Designing an antibody against an SH3 domain-binding glutamic acid-rich-like protein

The target is an SH3 domain-binding glutamic acid-rich-like protein from Sedentaria, possibly a single domain of it. Its site is mostly helical, with hydrophobic patches among charged residues and acidic loops alongside. The binder is an antibody Fv, numbered sequentially along each chain. All structures and outcomes here are computed predictions, and no binding was measured.

Target: MVIKVYVSLVSGNVLMKVKQEHIRRILDVKKIPYEEIDLASPMCKEEKKFMQEKLKMAEEDLPALPPQIFKDKEHRGDYDGFFHALEAEELYSYLDIDVPKHEVEYIRKLESHRA

Starting design: VH: EVQLVQSGAEVKKPGASVKVSCKASGYEFKFSHIYWVRQAPGQGLEWIGEILIDSSFTNFNEKFKSRATLTVDTSTSTAYLELSSLRSEDTAVYYCARGFPFKYWGQGTLVTVSS VL: DIQMTQSPSSLSASVGDRVTITCKASQNIRNRLAWFQQKPGKAPKGLIYSASKLQSGVPSRFSGSGSGTDFTLTISSLQPEDFATYYCQQYGSDPWTFGQGTKVEIK

Backbone model:
Amino acid sequence: MVIKVYVSLVSGNVLMKVKQEHIRRILDVKKIPYEEIDLASPMCKEEKKFMQEKLKMAEEDLPALPPQIFKDKEHRGDYDGFFHALEAEELYSYLDIDVPKHEVEYIRKLESHRA
Amino acid sequence: EVQLVQSGAEVKKPGASVKVSCKASGYEFKFSHIYWVRQAPGQGLEWIGEILIDSSFTNFNEKFKSRATLTVDTSTSTAYLELSSLRSEDTAVYYCARGFPFKYWGQGTLVTVSS
Amino acid sequence: DIQMTQSPSSLSASVGDRVTITCKASQNIRNRLAWFQQKPGKAPKGLIYSASKLQSGVPSRFSGSGSGTDFTLTISSLQPEDFATYYCQQYGSDPWTFGQGTKVEIK
């Protein structure tokens, strides 16, 4: 029932940090509840193992890189998938969550202008 | 509908600069990337770089980093590419694009650099 | 830089033909591969992303496959509006790079 975003907050990779922050800003502005899991934290060893095991089959030649997005224990994708879903106006179905109340009202407003 | 409308063709001398505009409409400009790509006559496509609108973060192909500047004006929903120290090999059609990866493209701006 | 090599450089085909274009990356890019269509005098148009996912509004006769380094675009039954140049593009590593293009001509 909760969105988890696996990140690395101490990474020296500037592009990774920008992508992680962009996801955060989008989720915050859209008021989508989420938990951020810092893979660099010693408190997160179990979550790191979980993420690596879930991504193992899809990453035979290359390691999975943060950020990675899960709903409960189901992998939803990485930044590219998230951003594509955002650009396609499919973010809520991509995350497998209901549209938040404030977005329902906004969407109704847009649809009333389409008639 | 998503539209990207670019400024008109330019003729420049070597050593000059050019600034191409890309006016966006039909979507929420703030949360997107604008990508810039060029195509020399009779040749393939070359990625120049991108700008993330809400943070103004830019990421460039290293080939262009010293000569290219990407900016945005959010009040007019317009992105800009400025390319300085022009050479004859910079003659190309310059495109802006959005959507991941590059679903929507502007109509292109021909920049001709000749002595 | 990751080099993207398309095969063939050009081909001639008739309406109704099945057309296959391949794209090879010089390094593993997982599924970070897109395909574009470009008609003369026009901007490119996105067809496929993530190697196999169809952009919205793109006809289902277009399909993509592959992962790692070897990728294929297939047009199952060529239509008159499909005569164009097709490009693959990797977005797995900076700088993002394009294949040289494959021109599909009417026979």
């Amino acid at each position: 029932m909760v969105i988890k975003v696996y990140v690395s907050l101490v990474s020296g990779n500037v592009l990774m940090k920008v992508k992680q922050e962009h996801i955060r800003r989008i989720l915050d502005v859209k008021k989508i509840p989420y938990e951020e899991i810092d893979l660099a934290s010693p408190m997160c060893k179990e979550e790191k193992k979980f993420m690596q095991e879930k991504l193992k089959m899809a990453e035979e030649d290359l390691p999975a890189l943060p950020p990675q997005i899960f709903k409960d224990k189901e992998h939803r994708g990485d930044y590219d998938g998230f951003f594509h879903a955002l650009e396609a106006e499919e973010l809520y179905s991509y995350l497998d969550i209901d549209v938040p109340k404030h977005e329902v009202e906004y969407i109704r407003k847009l649809e009333s202008h389409r008639a | 509908e998503v539209q990207l409308v670019q400024s008109g063709a330019e003729v420049k001398k070597p050593g000059a600069s050019v600034k191409v505009s890309c006016k966006a409409s039909g979507y929420e400009f703030k949360f997107s990337h604008i990508y810039w790509v060029r195509q020399a006559p009779g040749q393939g496509l070359e990625w120049i770089g991108e700008i993330l609108i809400d943070s103004s973060f830019t990421n460039f192909n290293e080939k262009f980093k010293s000569r290219a500047t990407l900016t945005v004006d959010t009040s007019t929903s317009t992105a800009y590419l400025e390319l300085s120290s022009l050479r004859s090999e910079d003659t190309a059609v310059y495109y802006c694009a959005r959507g991941f990866p590059f679903k929507y493209w502007g109509q292109g701006t021909l920049v001709t650099v000749s002595s | 830089d990751i080099q993207m090599t398309q095969s063939p450089s050009s081909l001639s085909a008739s309406v109704g033909d099945r057309v296959t274009i391949t794209c090879k990356a010089s390094q593993n890019i997982r599924n970070r591969l897109a395909w574009f269509q470009q008609k003369p005098g026009k901007a490119p148009k996105g067809l496929i992303y993530s190697a196999s996912k169809l952009q919205s509004g793109v006809p289902s006769r277009f399909s993509g496959s592959g992962s790692g380094t070897d990728f294929t675009l297939t047009i199952s039954s060529l239509q008159p509006e499909d005569f164009a140049t097709y490009y693959c593009q990797q977005y797995g590593s900076d700088p993002w790079t394009f294949g040289q293009g494959t021109k599909v001509e009417i026979k």

Initially, heavy-chain Phe31, Leu52, Asp54 and Phe57 cover the target from Val14 to Val29, while heavy-chain His33, Arg98 and Phe100 address Tyr79 to Glu87. The light chain meets target Leu62, Asp78, Asp80 and His84. Each candidate is made from, and compared with, the working design, meaning the best so far.

Heavy-chain His33→Phe/Phe100→Arg is predicted to be severely damaging. No reliable complex emerges. Phenylalanine cannot make the hydrogen bond from His33 to target Tyr79, and arginine lacks the ring that rested on target Asp80, Phe83 and His84. Either loss could matter.

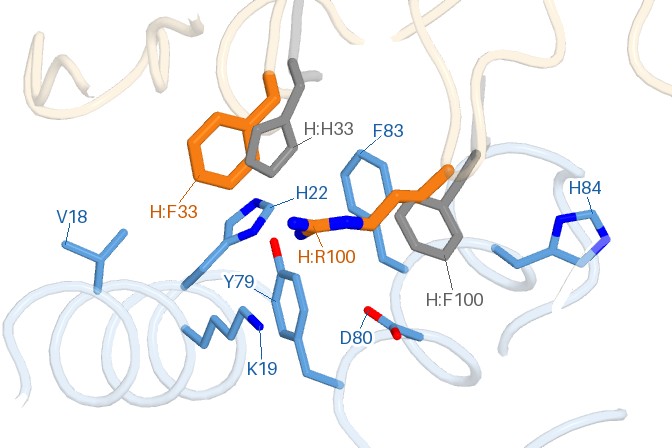
Heavy-chain His33→Phe/Phe100→Arg near target Tyr79, Asp80, Phe83 and His84, with old side chains gray, new ones orange and target residues blue. These views use one predicted model apiece and draw its polar contacts as dashes; the text counts only contacts that most of the models share.

With heavy-chain Phe57→Tyr and light-chain Tyr49→Leu, predicted binding is far weaker. The placement is uncertain. The first replacement brings a hydroxyl toward hydrophobic target Val14, Leu15 and Val18, while the second removes the group that hydrogen-bonded to target His84.

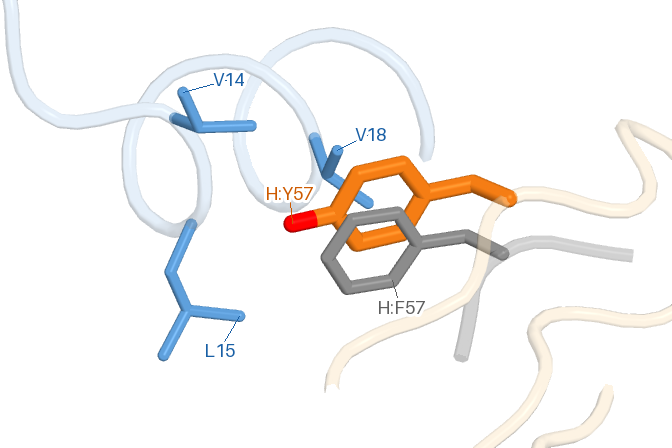
Heavy-chain Phe57→Tyr beside target Val14, Leu15 and Val18.

Heavy-chain His33→Tyr/Phe100→His is predicted to be highly advantageous and becomes the working design. Tyr33 retains the hydrogen bond to target Tyr79 and the contact with Phe83. His100 preserves the old packing and adds hydrogen bonds to target Asp80 and His84, while heavy-chain Ser32 gains one to target Glu87. A small polar ring plausibly suits this partly charged surface, although the two replacements share the credit.

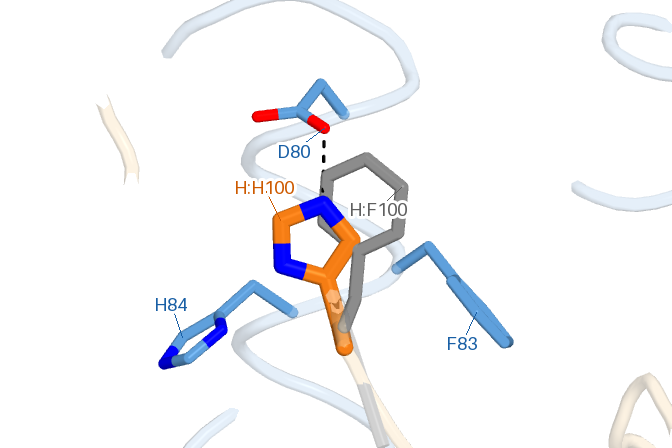
Heavy-chain Phe100→His with target Asp80, Phe83 and His84.

The candidate carrying heavy-chain Tyr27→Arg/Leu52→Val is predicted to bind much more weakly. Tyr27 only grazed target Glu89, whereas arginine reaches away to target Glu103 and Tyr106. The shorter valine largely gives up target His22, and heavy-chain His100 loses its side-chain hydrogen bond to target His84. New contacts, even a salt bridge, apparently fail to compensate.

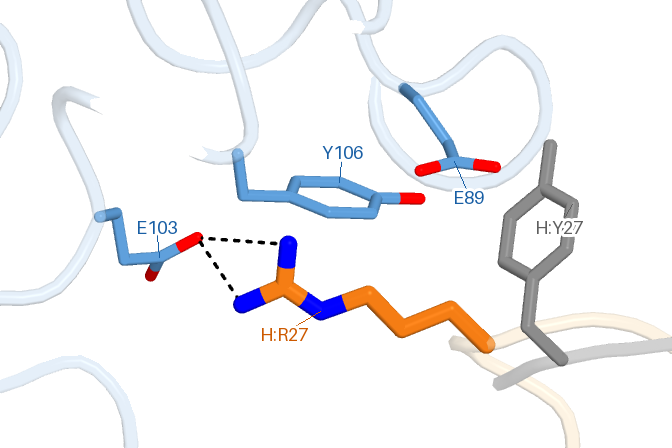
Heavy-chain Tyr27→Arg with target Glu89, Glu103 and Tyr106.

Heavy-chain His100→Tyr with light-chain Arg32→Lys is predicted to be damaging. Lysine keeps arginine's salt bridges to target Asp78 and Asp80. Tyrosine holds target Asp80 and Phe83 but lets go of His84, and light-chain Tyr91 slips off Asp80, so the larger ring is the likelier cause.

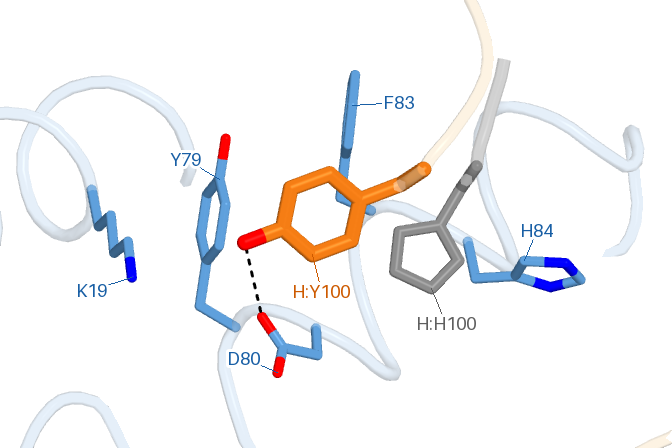
Heavy-chain His100→Tyr near target Asp80, Phe83 and His84.

Combining heavy-chain Tyr27→His with light-chain Arg30→Tyr is predicted to be advantageous, and both replacements carry forward. His27 hydrogen-bonds to the backbone of target Glu87 and rests on Glu89. Tyr30 gives up a salt bridge to target Glu60 and backbone hydrogen bonds, but lies across target Asp61, Leu62 and Pro63. Its neighbour, light-chain Asn31, now bonds backbone to backbone with Asp61. Broad ring contact may serve this loop better than charge.

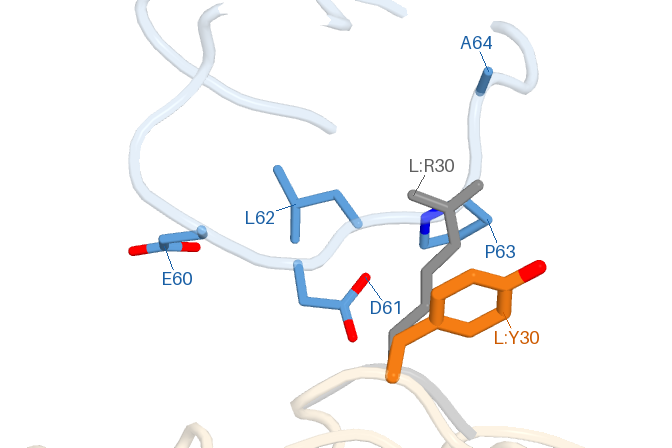
Light-chain Arg30→Tyr beside target Glu60, Asp61, Leu62 and Pro63.

Heavy-chain Leu52→Ile/Phe57→Trp with light-chain Tyr30→Ser/Asp94→Lys is predicted to bind more weakly. Isoleucine still meets target His22, but tryptophan, despite its size, misses target Val14. Lys94 makes no lasting contact. Serine retains only target Leu62, and light-chain Asn31 and Lys53 lose their bonds to target Asp61 and Glu60, suggesting that the tyrosine supported its neighbours.

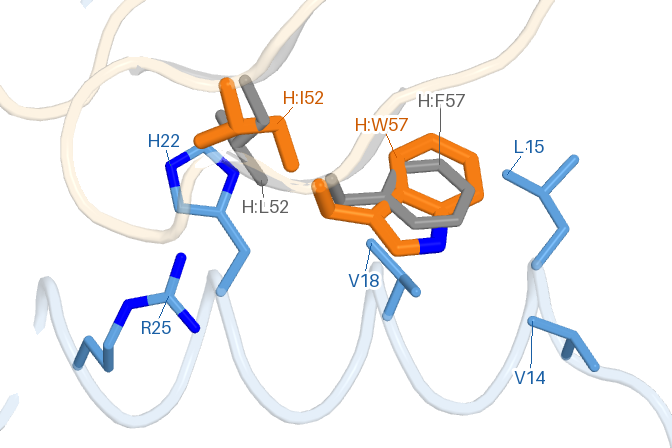
Heavy-chain Leu52→Ile/Phe57→Trp near target Val14, Leu15, Val18 and His22.

For heavy-chain Tyr35→Pro/Leu52→Ile, the predicted damage is large. Isoleucine again keeps target His22, and Tyr35 only brushed target Phe83. Yet heavy-chain Tyr33 loses its hydrogen bond to target Tyr79, and heavy-chain Phe57 leaves target Leu15. Proline, which restricts the backbone and lacks an amide hydrogen, may distort the strand supporting these contacts.

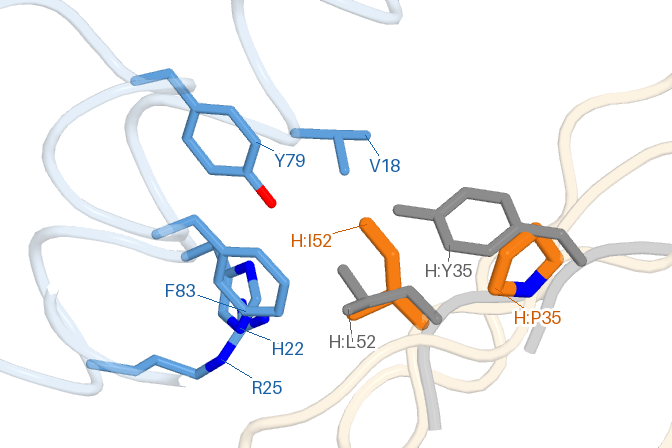
Heavy-chain Tyr35→Pro/Leu52→Ile near target His22, Tyr79 and Phe83.

Heavy-chain Tyr33→Phe/Asp54→Arg with light-chain Tyr30→Glu/Arg32→Gly is predicted to bind far more weakly. No dependable arrangement is found. The replacements remove the hydrogen-bond partner of target Tyr79, set a positive charge against target Arg25, put an acid beside an acidic loop and delete the salt-bridge partner of target Asp78. Their individual costs cannot be separated.

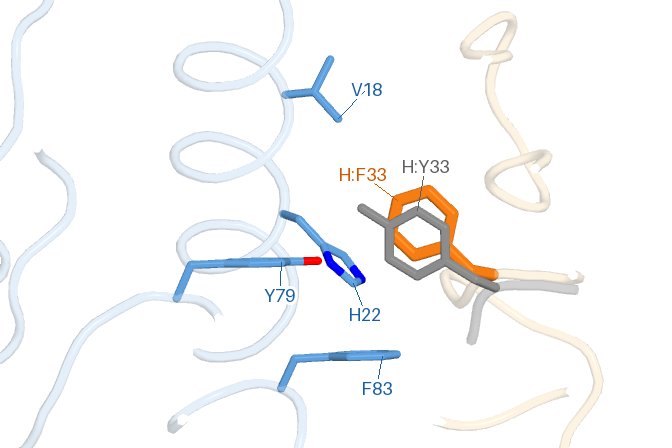
Heavy-chain Tyr33→Phe, laid onto the earlier design's pose, near target Tyr79 and Phe83.

Pairing heavy-chain Phe31→Ile with light-chain Tyr91→Lys is predicted to be very damaging. The model cannot settle on a complex. Phe31 covered target Ile26, Val29 and Leu86, which a smaller, branched side chain may fit poorly. Tyr91 leaned on target Asp80, and offering that acid a lysine does not rescue the pair.

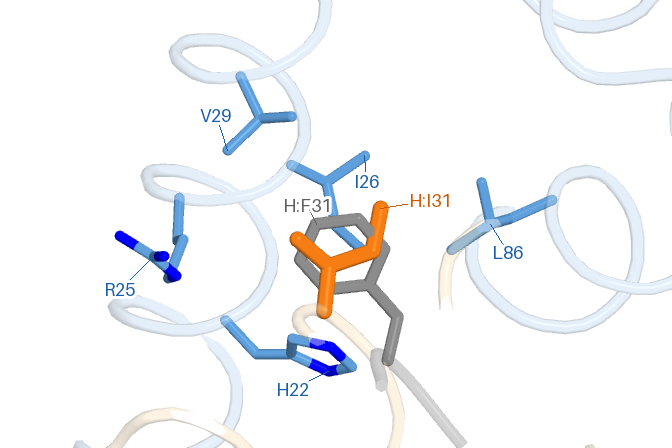
Heavy-chain Phe31→Ile near target Ile26, Val29 and Leu86.

Weaker binding is predicted for heavy-chain Asn59→Val with light-chain Tyr30→Lys. Position 59 skims target Leu15 either way. Lysine, like serine before it, keeps only target Leu62, and the same neighbouring bonds to target Glu60 and Asp61 disappear. Positive charge seems a poor substitute for the ring, even beside acids.

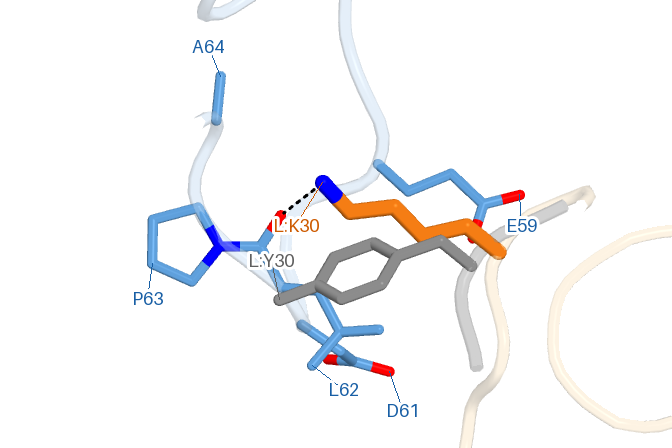
Light-chain Tyr30→Lys with target Asp61, Leu62 and Pro63.

Light-chain Tyr30→Asn/Tyr49→Gly is predicted to be strongly damaging. Asparagine hardly reaches target Leu62, and the backbone bond to Asp61 goes again. Glycine abandons target His84, while heavy-chain His100 loses its side-chain hydrogen bonds to target Asp80 and His84. Tyr49, a framework residue, may help organise this polar cluster.

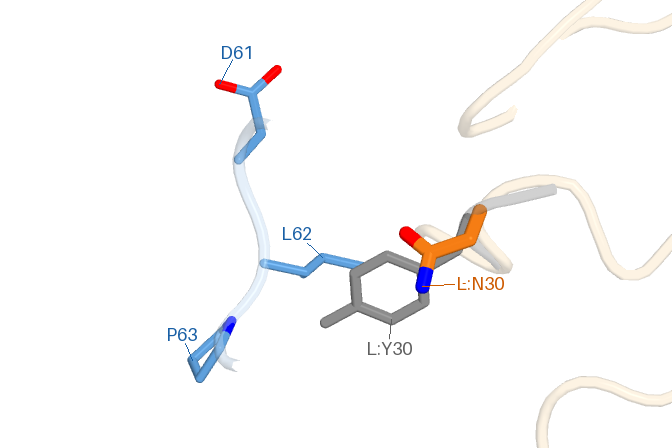
Light-chain Tyr30→Asn near target Asp61, Leu62 and Pro63.

A candidate with heavy-chain Ser55→Tyr/Gly99→Tyr and light-chain Gln55→Thr/Asp94→Trp is predicted to bind much more weakly. It has no trustworthy placement. The original residues made only glancing contact, with target Arg25, Glu87, His84 and Leu15 respectively, so lost contacts explain little. The added bulk may not fit, especially at the glycine beside heavy-chain His100.

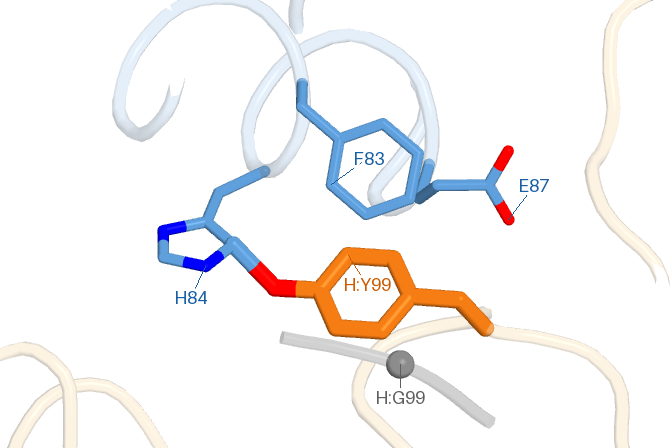
Heavy-chain Gly99→Tyr near target Phe83, His84 and Glu87.

Heavy-chain His27→Tyr/Lys30→Thr/Phe31→Tyr with light-chain Tyr30→Arg is predicted to be highly damaging. Two of these restore starting residues, giving up the hold on target Glu87 and Glu89 and the packing on Asp61 and Pro63. Thr30 loses a faint contact with target Val29, and Tyr31 keeps target Ile26 and Val29 but not Leu86. Heavy-chain Glu28 also loses its salt bridge to target Lys30.

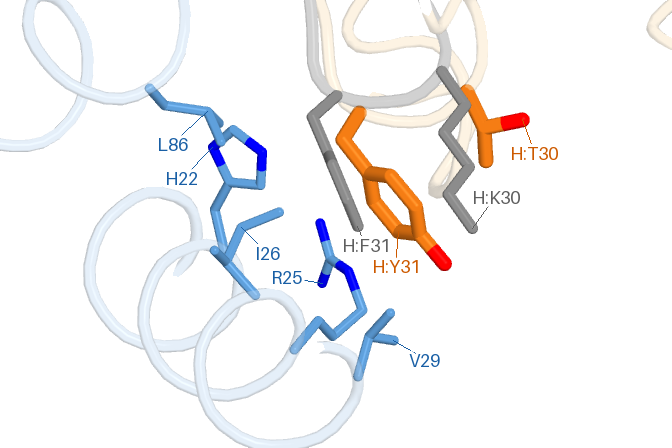
Heavy-chain Lys30→Thr/Phe31→Tyr near target Ile26, Val29 and Leu86.

Heavy-chain Glu28→Asp/Tyr33→Trp/Phe102→Met with light-chain Arg32→Lys is predicted to bind more tightly and becomes the working design. Tryptophan keeps target Tyr79 and Phe83 while extending to Val18. Like histidine and tyrosine, it can both pack and hydrogen-bond. Lysine pairs with target Asp78 and Asp80 and adds contact with Pro63. Asp28 preserves the salt bridge to target Lys30, and position 102 stays off the target. Trp33 and Lys32 are plausible contributors, but neither is tested alone.

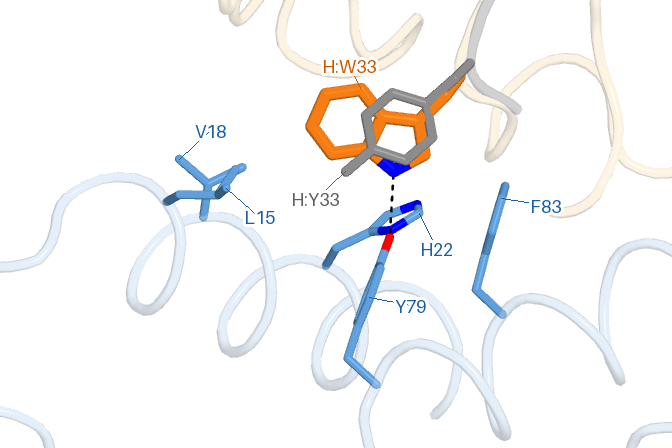
Heavy-chain Tyr33→Trp with target Val18, Tyr79 and Phe83.

With heavy-chain Tyr35→His/Asn59→Lys/Arg98→Ile/His100→Thr, the prediction is for much weaker binding. Positions 35 and 59 lose only marginal contacts, but isoleucine removes the salt bridge to target Glu87. Threonine hydrogen-bonds to Glu87 and still touches His84, yet leaves target Asp80 and Phe83, probably because it is too small to span them. Heavy-chain His27 and Asp28 also lose their bonds to the target.

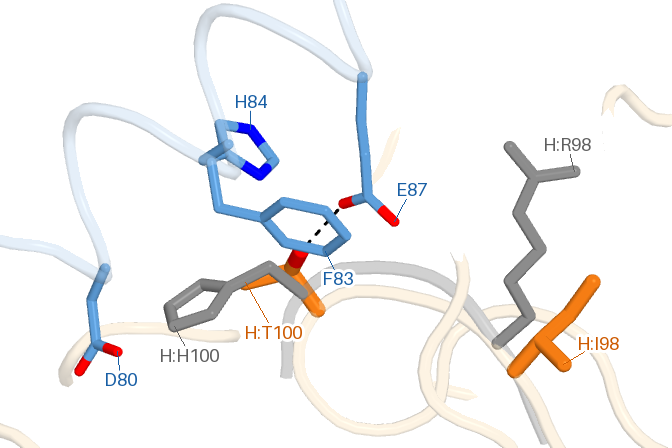
Heavy-chain Arg98→Ile/His100→Thr near target Asp80, Phe83, His84 and Glu87.

The best design overall carries heavy-chain Tyr27→His/Glu28→Asp/His33→Trp/Phe100→His/Phe102→Met and light-chain Arg30→Tyr/Arg32→Lys. It is predicted to bind far more tightly than the starting design, with a confidently modelled interface.

Final design: VH: EVQLVQSGAEVKKPGASVKVSCKASGHDFKFSWIYWVRQAPGQGLEWIGEILIDSSFTNFNEKFKSRATLTVDTSTSTAYLELSSLRSEDTAVYYCARGHPMKYWGQGTLVTVSS VL: DIQMTQSPSSLSASVGDRVTITCKASQNIYNKLAWFQQKPGKAPKGLIYSASKLQSGVPSRFSGSGSGTDFTLTISSLQPEDFATYYCQQYGSDPWTFGQGTKVEIK

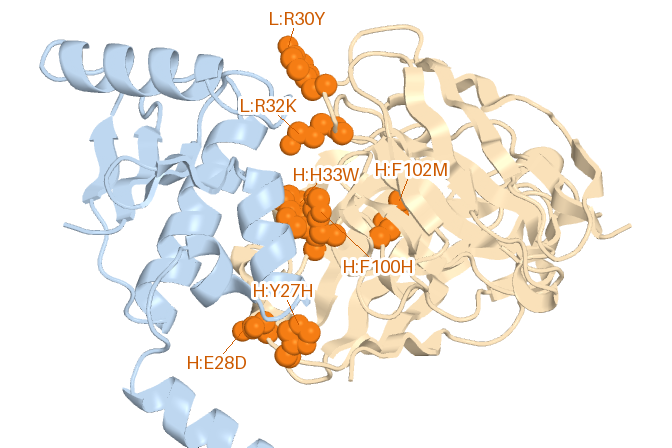
The whole final complex, with the target pale blue, the binder pale orange and side chains that differ from the start as orange spheres.

For this target, the predictions favor rings that also hydrogen-bond at the centre of the site: tryptophan or tyrosine at heavy-chain 33 for target Tyr79 and Phe83, histidine at heavy-chain 100 for Asp80 and His84, and light-chain Tyr49 for His84. The hydrophobic patches suit phenylalanine, at heavy-chain 31 for target Ile26 and Val29 and at heavy-chain 57 for Val14 to Val18, with heavy-chain Leu52 on target His22. Toward the edges, they favor heavy-chain His27 by target Glu87 and a broad tyrosine at light-chain 30 across target Asp61 to Pro63.

Charges belong where they have established partners: heavy-chain Asp28, Asp54 and Arg98 with target Lys30, Arg25 and Glu87 respectively, and light-chain Lys32 with target Asp78 and Asp80. The predictions argue against small or charged side chains at light-chain 30, phenylalanine at heavy-chain 33, proline at heavy-chain 35, giving up heavy-chain His100 and crowding in bulky residues where contact is slight. Because every candidate combines replacements, these preferences remain inferences.